Interviewer: The binder covers a long, mostly helical surface on a phasin family protein from Rhodospirillales.

The target sequence is MTDKFAAATKTFEDAVSAAKQNVDGLVKSQQEQFEKASAQILKGFDELTALTKGNVDAVVKSGTIVAKGAEEAGKQVASFTQSSLEKSAATGKALLAVKTIQELVELQSSFAKASFETFVKESAKLQELSLKTAKDAFAPINDRLQVTVETLSKPVAAKAA

The starting minibinder, 63 residues long, is SDDDDDDGGGVFFYLFSAMVEVFFKQQVFFPELTAAVLDRLKNGDDDDDLEEVYEEAEEELAA

Co-folded model of the target and the binder:
Amino acid sequence: MTDKFAAATKTFEDAVSAAKQNVDGLVKSQQEQFEKASAQILKGFDELTALTKGNVDAVVKSGTIVAKGAEEAGKQVASFTQSSLEKSAATGKALLAVKTIQELVELQSSFAKASFETFVKESAKLQELSLKTAKDAFAPINDRLQVTVETLSKPVAAKAA
Amino acid sequence: SDDDDDDGGGVFFYLFSAMVEVFFKQQVFFPELTAAVLDRLKNGDDDDDLEEVYEEAEEELAA
Repeated sequence: MTDKFAAATKTFEDAVSAAKQNVDGLVKSQQEQFEKASAQILKGFDELTALTKGNVDAVVKSGTIVAKGAEEAGKQVASFTQSSLEKSAATGKALLAVKTIQELVELQSSFAKASFETFVKESAKLQELSLKTAKDAFAPINDRLQVTVETLSKPVAAKAA
Repeated sequence: SDDDDDDGGGVFFYLFSAMVEVFFKQQVFFPELTAAVLDRLKNGDDDDDLEEVYEEAEEELAA
């Protein structure tokens, strides 16, 4: 009777101990999975933060390039305006000294040709500066678009377990 | 309809418009002064009138 009761008690205790070990194993496995998931989430936030900072830096760099291009364009237009006024004044003084109708026509033709050629040349320079500024300002944005696409297209392979 | 456009593009357009205005003023300045000089060549020496036309044209161009 005692041996049968002791055997039954030991069988029950063994079953409880095995169940406890199984639960402890599940709890440890769950904790390890949570720690891995938390680390992956924190890594994802770090990557997102770095991506955001890189994009902001690119916008700032692009804005700086635009501001510099606008400054160069403003200086060009100011120089064109001053030079045009000086040439017009000089032509006006030359017109005051004209002695023949032929001299008048020649001076008028020369001024008209020079003014048109200068305007066309300076307009082309302004257009070229505008295009260069836009291209240079877009380059950092385009680089960040590529980085963003690569980051989002990268397989974030979690282990299949 | 929003006012959140890029100011950089607007600045280049504004500057080009300023150049067009200067060129246009040069075209108006040249014919008016030329007409006054031609009148002097036909009718003799009217230096006072011609200097006034020159100064007015120069002021308009500088504006």

How do the two fit together?

Designer: The structures and binding outcomes here all come from computation, not measurement. The target surface is largely hydrophobic, dotted with polar side chains. The binder's first helix runs along it, from Phe12 against target Ala73 and Leu129 to Leu41 at the target loop around Lys99. Its second helix adds Leu50, Tyr54 and Leu61, along the target stretch from Leu85 to Leu96.

Interviewer: If the starting design acquires Thr34Ser, which way does binding move?

Designer: Probably nowhere; the prediction stays flat. In the binder's first helix, Thr34 rests against target Leu104. Serine trades that contact for a hydrogen bond to target Gln108, while binder Leu50 loses touch with target Leu96. The changes may cancel, and the start remains the running best.

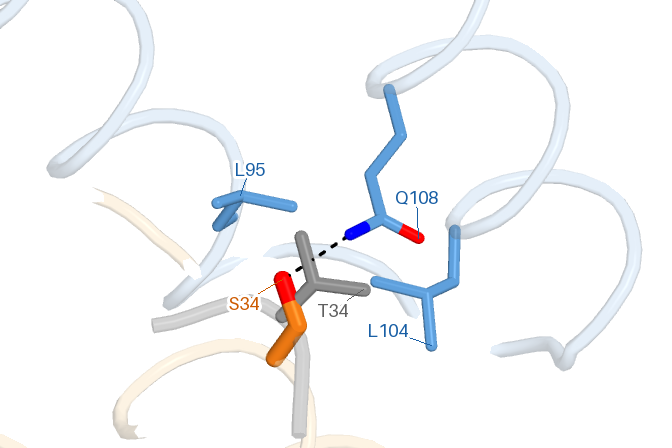
Thr34Ser beside target Leu95, Leu104 and Gln108, with the old side chain gray, the new one orange and target residues blue. Each close-up shows one of several predicted models, with close polar atoms joined by dashes; only those that persist from model to model count as bonds in the text.

Interviewer: Say whether Gln26Met raises binding.

Designer: It doesn't; predicted binding falls. Binder Gln26 hydrogen-bonds to the target's Ser88 and the backbone of Ser84, and leans on Phe111. Methionine touches Ser84 and Phe111 but makes neither bond. A greasy side chain seems a poor match for this polar spot.

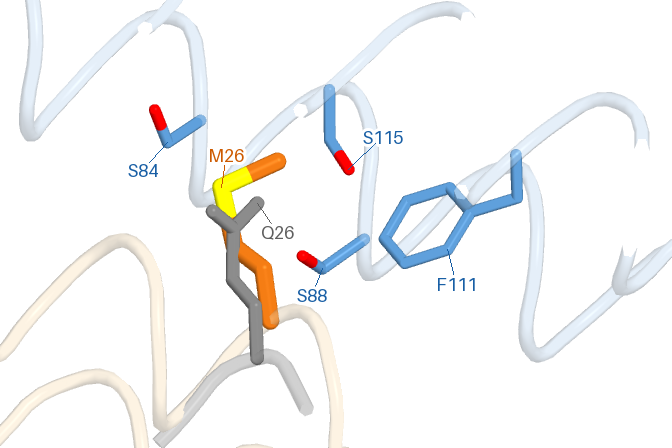
Gln26Met near target Ser84, Ser88 and Phe111.

Interviewer: Could Met19Ile/Phe23Ala/Leu38Tyr boost affinity?

Designer: No, the predicted affinity drops. Binder Ile19 keeps methionine's partners and adds target Phe119 and Leu126, Tyr38 keeps leucine's, and binder Gln27 gains a hydrogen bond to the target's Ala112 backbone. Ala23, however, gives up target Ser115 and Phe116. Losing that ring is a plausible cause, though the edits aren't separated.

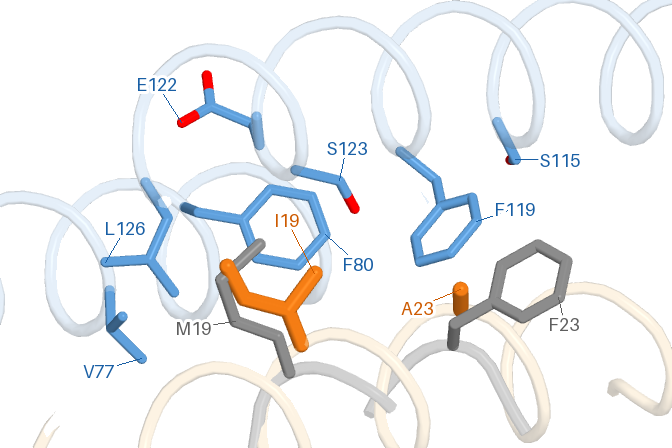
Met19Ile and Phe23Ala near target Val77, Phe80, Ser115 and Phe119.

Interviewer: Suppose the running best takes Ala18Ile. Where does binding go?

Designer: It is expected to stay level. Binder Ala18 only grazes target Val77, and isoleucine settles against it, but that extra contact apparently adds little.

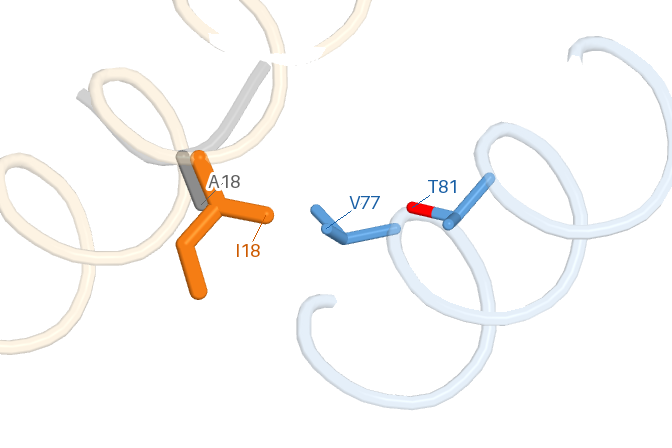
Ala18Ile beside target Val77 and Thr81.

Interviewer: Does Phe30Ala raise binding?

Designer: It doesn't; modelled binding is flat. Binder Phe30 lies against target Phe111, whereas alanine has no lasting contact. Since removing the ring costs so little, it probably contributes little here.

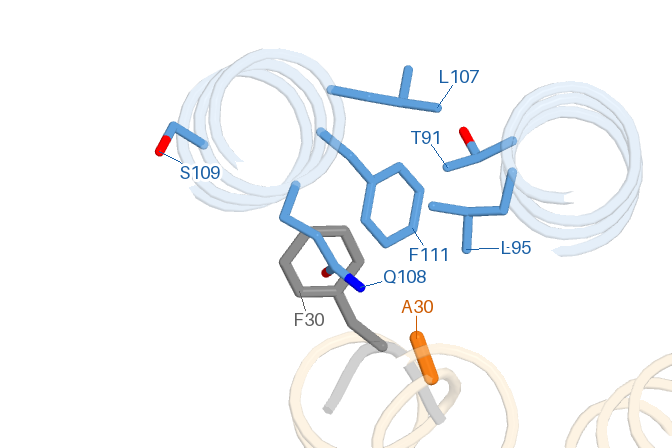
Phe30Ala near target Thr91, Leu95 and Phe111.

Interviewer: Could Phe12Tyr strengthen binding?

Designer: No, it stays about level in the prediction. The binder's ring remains among target Ala73, Leu126, Leu129 and Ser130, while its contacts with Thr133 and the Gly69 backbone become hydrogen bonds. Those may only repay the cost of taking a hydroxyl out of water.

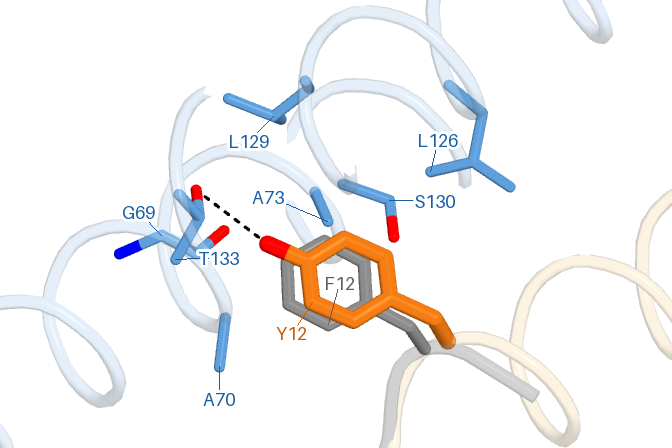
Phe12Tyr among target Gly69, Ala73, Leu126, Leu129 and Thr133.

Interviewer: With Phe30Ile, which direction would binding move?

Designer: Upward, by the prediction. Binder Ile30 keeps target Phe111 and also reaches Thr91 and Leu95, and binder Gln27 gains a hydrogen bond to target Ser115. A compact, branched side chain seems to fit this patch better than a flat ring, while making contacts alanine can't. This variant becomes the running best.

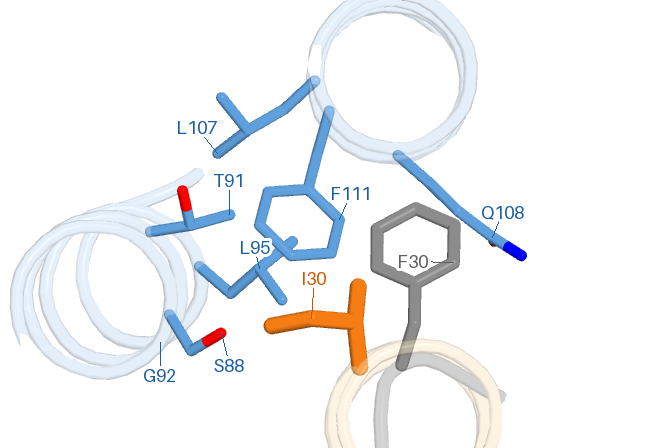
Phe30Ile among target Thr91, Leu95 and Phe111.

Interviewer: Tell me whether Val20Thr raises binding.

Designer: It doesn't; computed binding holds steady. Either side chain meets target Phe119, and binder Phe16 picks up target Leu126. Threonine has nearly valine's shape, which may be why it is tolerated. Valine stays.

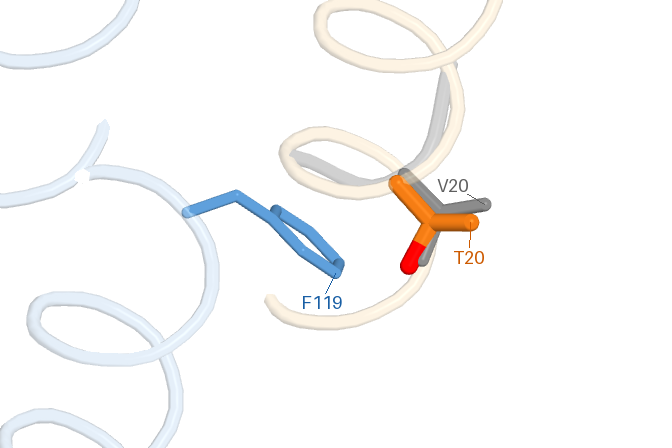
Val20Thr beside target Phe119.

Interviewer: Could Gln26Leu boost affinity?

Designer: No, it is predicted to reduce it. Leucine touches target Ser84 but loses glutamine's hydrogen bonds and the Phe111 contact. Elsewhere, binder Phe23 slips off target Ser115, although binder Phe16 gains target Leu126. As with methionine, a hydrophobic group appears unwelcome beside the serines.

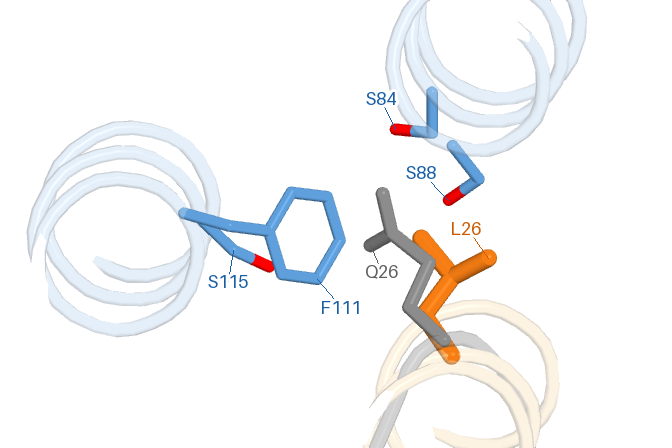
Gln26Leu near target Ser84, Ser88, Phe111 and Ser115.

Interviewer: If the running best acquires Thr34Ile, which way does binding go?

Designer: Downward, in the model. In the running best, Thr34 touches target Leu104 and Gln108 and hydrogen-bonds to the latter. Isoleucine adds target Leu95 but cannot make that bond, and binder Gln27 loses its bond to target Ser115. The position may prefer something smaller and polar.

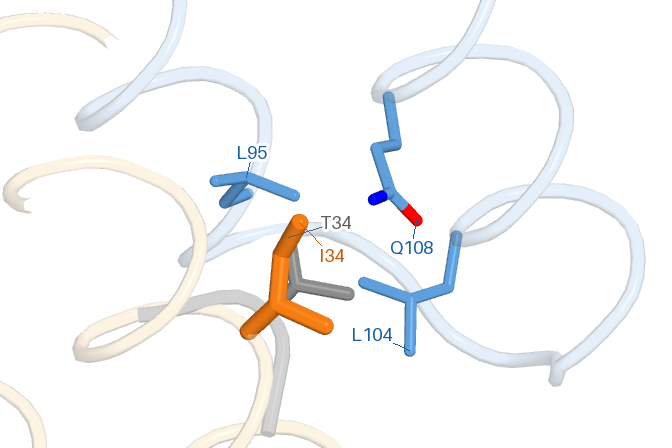
Thr34Ile beside target Leu95, Leu104 and Gln108.

Interviewer: Does Thr34Ser raise binding now that the binder has Ile30?

Designer: It does, by the prediction, giving a new running best. Serine keeps the hydrogen bond to target Gln108 while shedding threonine's packing against Leu104 and Gln108. The contacts don't readily explain the gain. Since this edit is neutral alongside Phe30, its value seems to depend on that neighbour, one helical turn away.

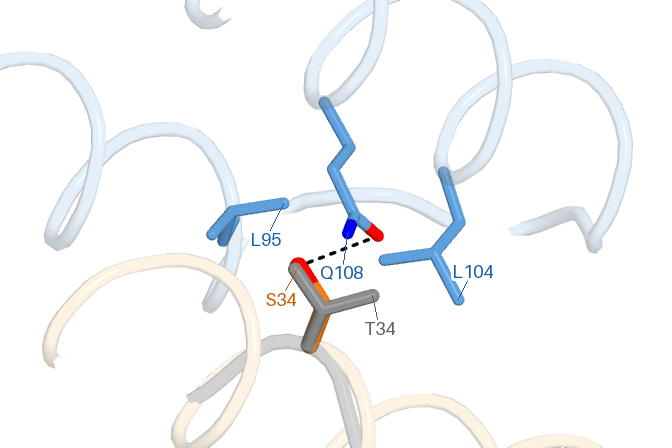
Thr34Ser near target Leu95, Leu104 and Gln108.

Interviewer: Could Met19Lys/Val22Lys/Leu41Ile tighten binding?

Designer: No, predicted binding falls sharply, and the binder has no reliable placement. Beforehand, its Met19 and Val22 cover target Val77, Phe80, Thr81 and Glu122, while its Leu41 sits by the loop. Burying lysine charges on a largely hydrophobic patch is the likely problem, but there are no trustworthy new contacts to confirm it.

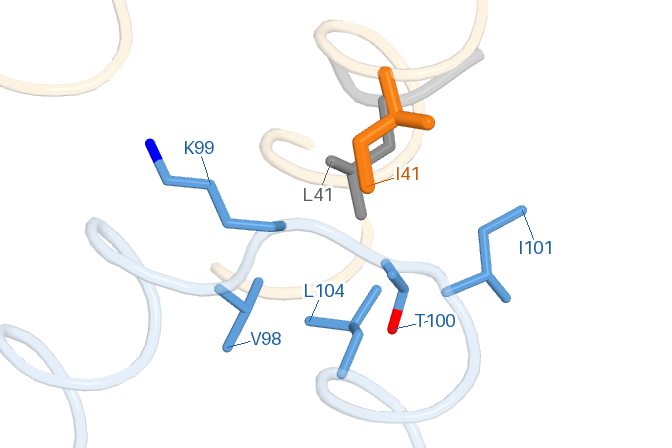
Leu41Ile, with the variant laid onto the earlier design's pose, near target Lys99, Thr100, Ile101 and Leu104.

Interviewer: Where would Pro31Leu/Leu41Ile/Leu61Met move binding?

Designer: Upward, as computed, so all three carry forward. Binder Leu31, like proline, only brushes target Gln108, though replacing proline may steady the helix. Ile41 holds target Lys99, Thr100 and Ile101 but releases Leu104, and Met61 extends from target Leu85 to Ser88. Binder Phe16 gains target Ser123, while binder Ser34 and Tyr54 lose their hydrogen bonds and Tyr54 leaves target Lys93. No single edit can take the credit.

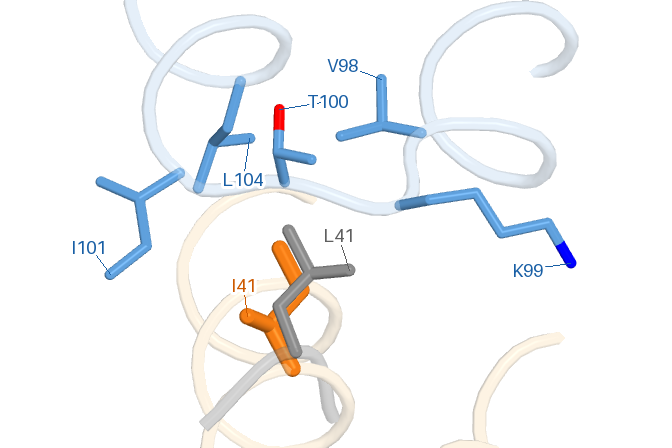
Leu41Ile beside target Lys99, Thr100, Ile101 and Leu104.

Interviewer: Say whether Phe23Asn/Ile30Lys/Leu33Asp raises binding.

Designer: It doesn't; modelled binding is far weaker, with no dependable bound arrangement. The original side chains cover a broad target patch that includes Leu95, Phe111, Phe116 and Phe119. Polar and charged replacements would presumably give up water there with little in return, though their separate effects are unknown.

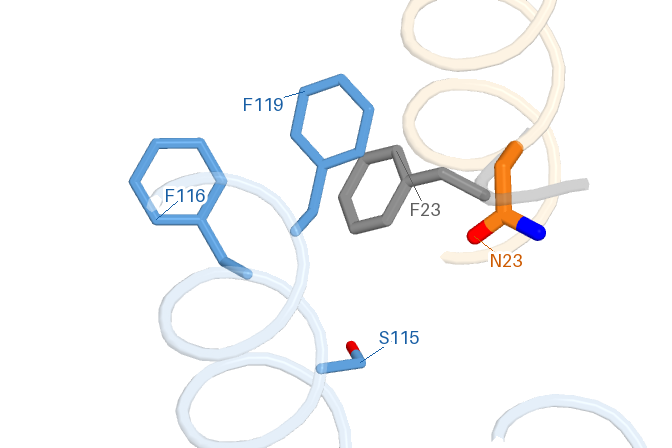
Phe23Asn, with the variant laid onto the earlier design's pose, near target Ser115, Phe116 and Phe119.

Interviewer: Could Glu58Phe boost affinity?

Designer: Yes, it is predicted to. Glu58, in the binder's second helix, has no stable partner, whereas phenylalanine lies against target Ala89. Binder Tyr54 also regains target Lys93 and its bond to the Ala89 backbone. Covering more nonpolar surface seems to outweigh binder Arg40 coming near the similarly charged target Lys99. Phe58 joins the running best.

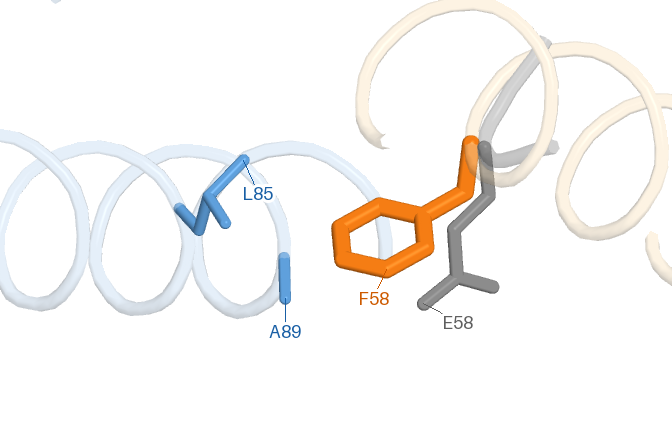
Glu58Phe beside target Leu85 and Ala89.

Interviewer: If that design acquires Gln26Ser, where does binding move?

Designer: Probably nowhere; the prediction is flat, and glutamine stays. Serine loses the hydrogen bonds and only skims target Ser88 and Phe111. Those bonds therefore look dispensable in this design, suggesting that methionine and leucine suffer more from putting hydrophobic bulk in a polar spot.

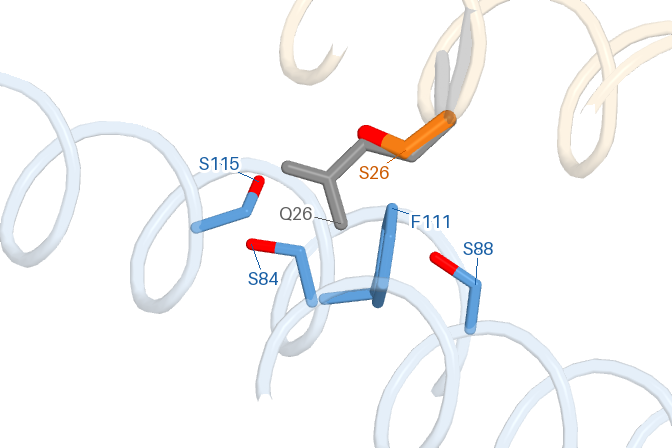
Gln26Ser near target Ser84, Ser88 and Phe111.

Interviewer: Does Gln27Glu/Leu31Pro/Ser34Phe raise binding?

Designer: It doesn't; it lowers predicted binding greatly. Glu27 still bonds to target Ser115, Pro31 remains marginal, and Phe34 meets target Leu104, Val105 and Gln108. Binder Val37 swaps target Val98 for Leu96. These contacts don't account for such a fall. Proline straining the helix, crowding at position 34 and the new charge are all candidates.

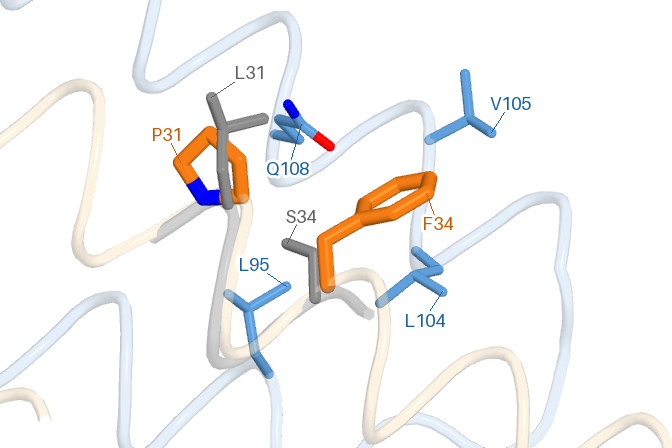
Ser34Phe and Leu31Pro near target Leu104, Val105 and Gln108.

Interviewer: Could Ala18Val/Phe23Met/Glu51Arg strengthen binding?

Designer: No, it is expected to weaken it. Val18 meets target Val77, Met23 keeps phenylalanine's partners, and Arg51, like glutamate, hardly reaches target Leu96. Binder Gln26 loses its bond to the target's Ser84 backbone. Methionine may match target Phe116 and Phe119 less well than a ring does, but that edit isn't isolated.

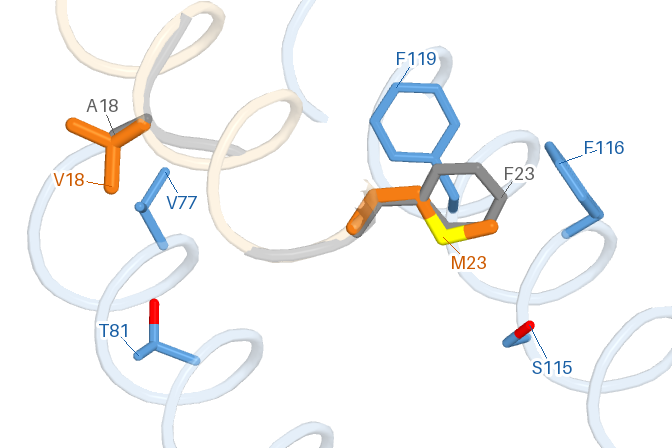
Phe23Met and Ala18Val near target Val77, Phe116 and Phe119.

Interviewer: Which design comes out best overall?

Designer: The one carrying Phe30Ile/Pro31Leu/Thr34Ser/Leu41Ile/Glu58Phe/Leu61Met. It is predicted to bind far better than the start, with a confidently modelled interface.

Its sequence is SDDDDDDGGGVFFYLFSAMVEVFFKQQVFILELSAAVLDRIKNGDDDDDLEEVYEEAFEEMAA

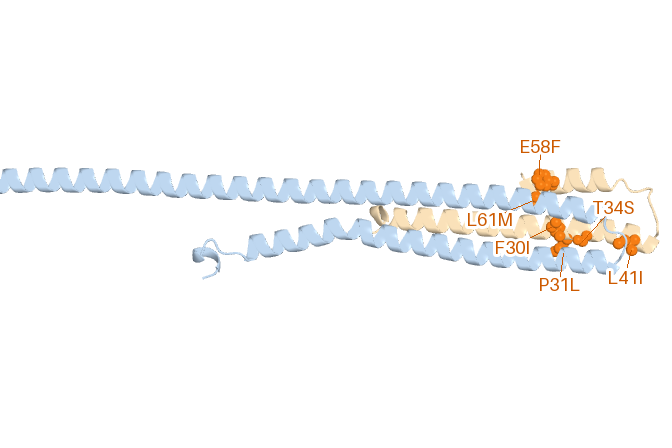
The whole final complex, with the target pale blue, the binder pale orange and side chains that differ from the start as orange spheres.

Interviewer: What does this target want from a binder?

Designer: The predictions favor a long hydrophobic stripe on the binder's first helix: Phe12, Leu15, Met19, Val22, Phe23, Ile30, Leu33, Val37, Leu38 and Ile41. Position 30 does best with a branched aliphatic side chain, and position 23 seems to want its aromatic ring, though that evidence comes only from combined edits. On the second helix, Tyr54, Phe58 and Met61 widen the cover with large, mostly nonpolar groups.

They also favor polar side chains where the target is polar: glutamine or serine at binder position 26, facing target Ser88, and a small serine at 34 once Ile30 is present. They disfavor hydrophobic bulk at either position and, with less certainty, charges within the stripe or proline within the helix. Extra contact at binder position 18 and extra hydrogen bonds at 12 bring no clear predicted gain.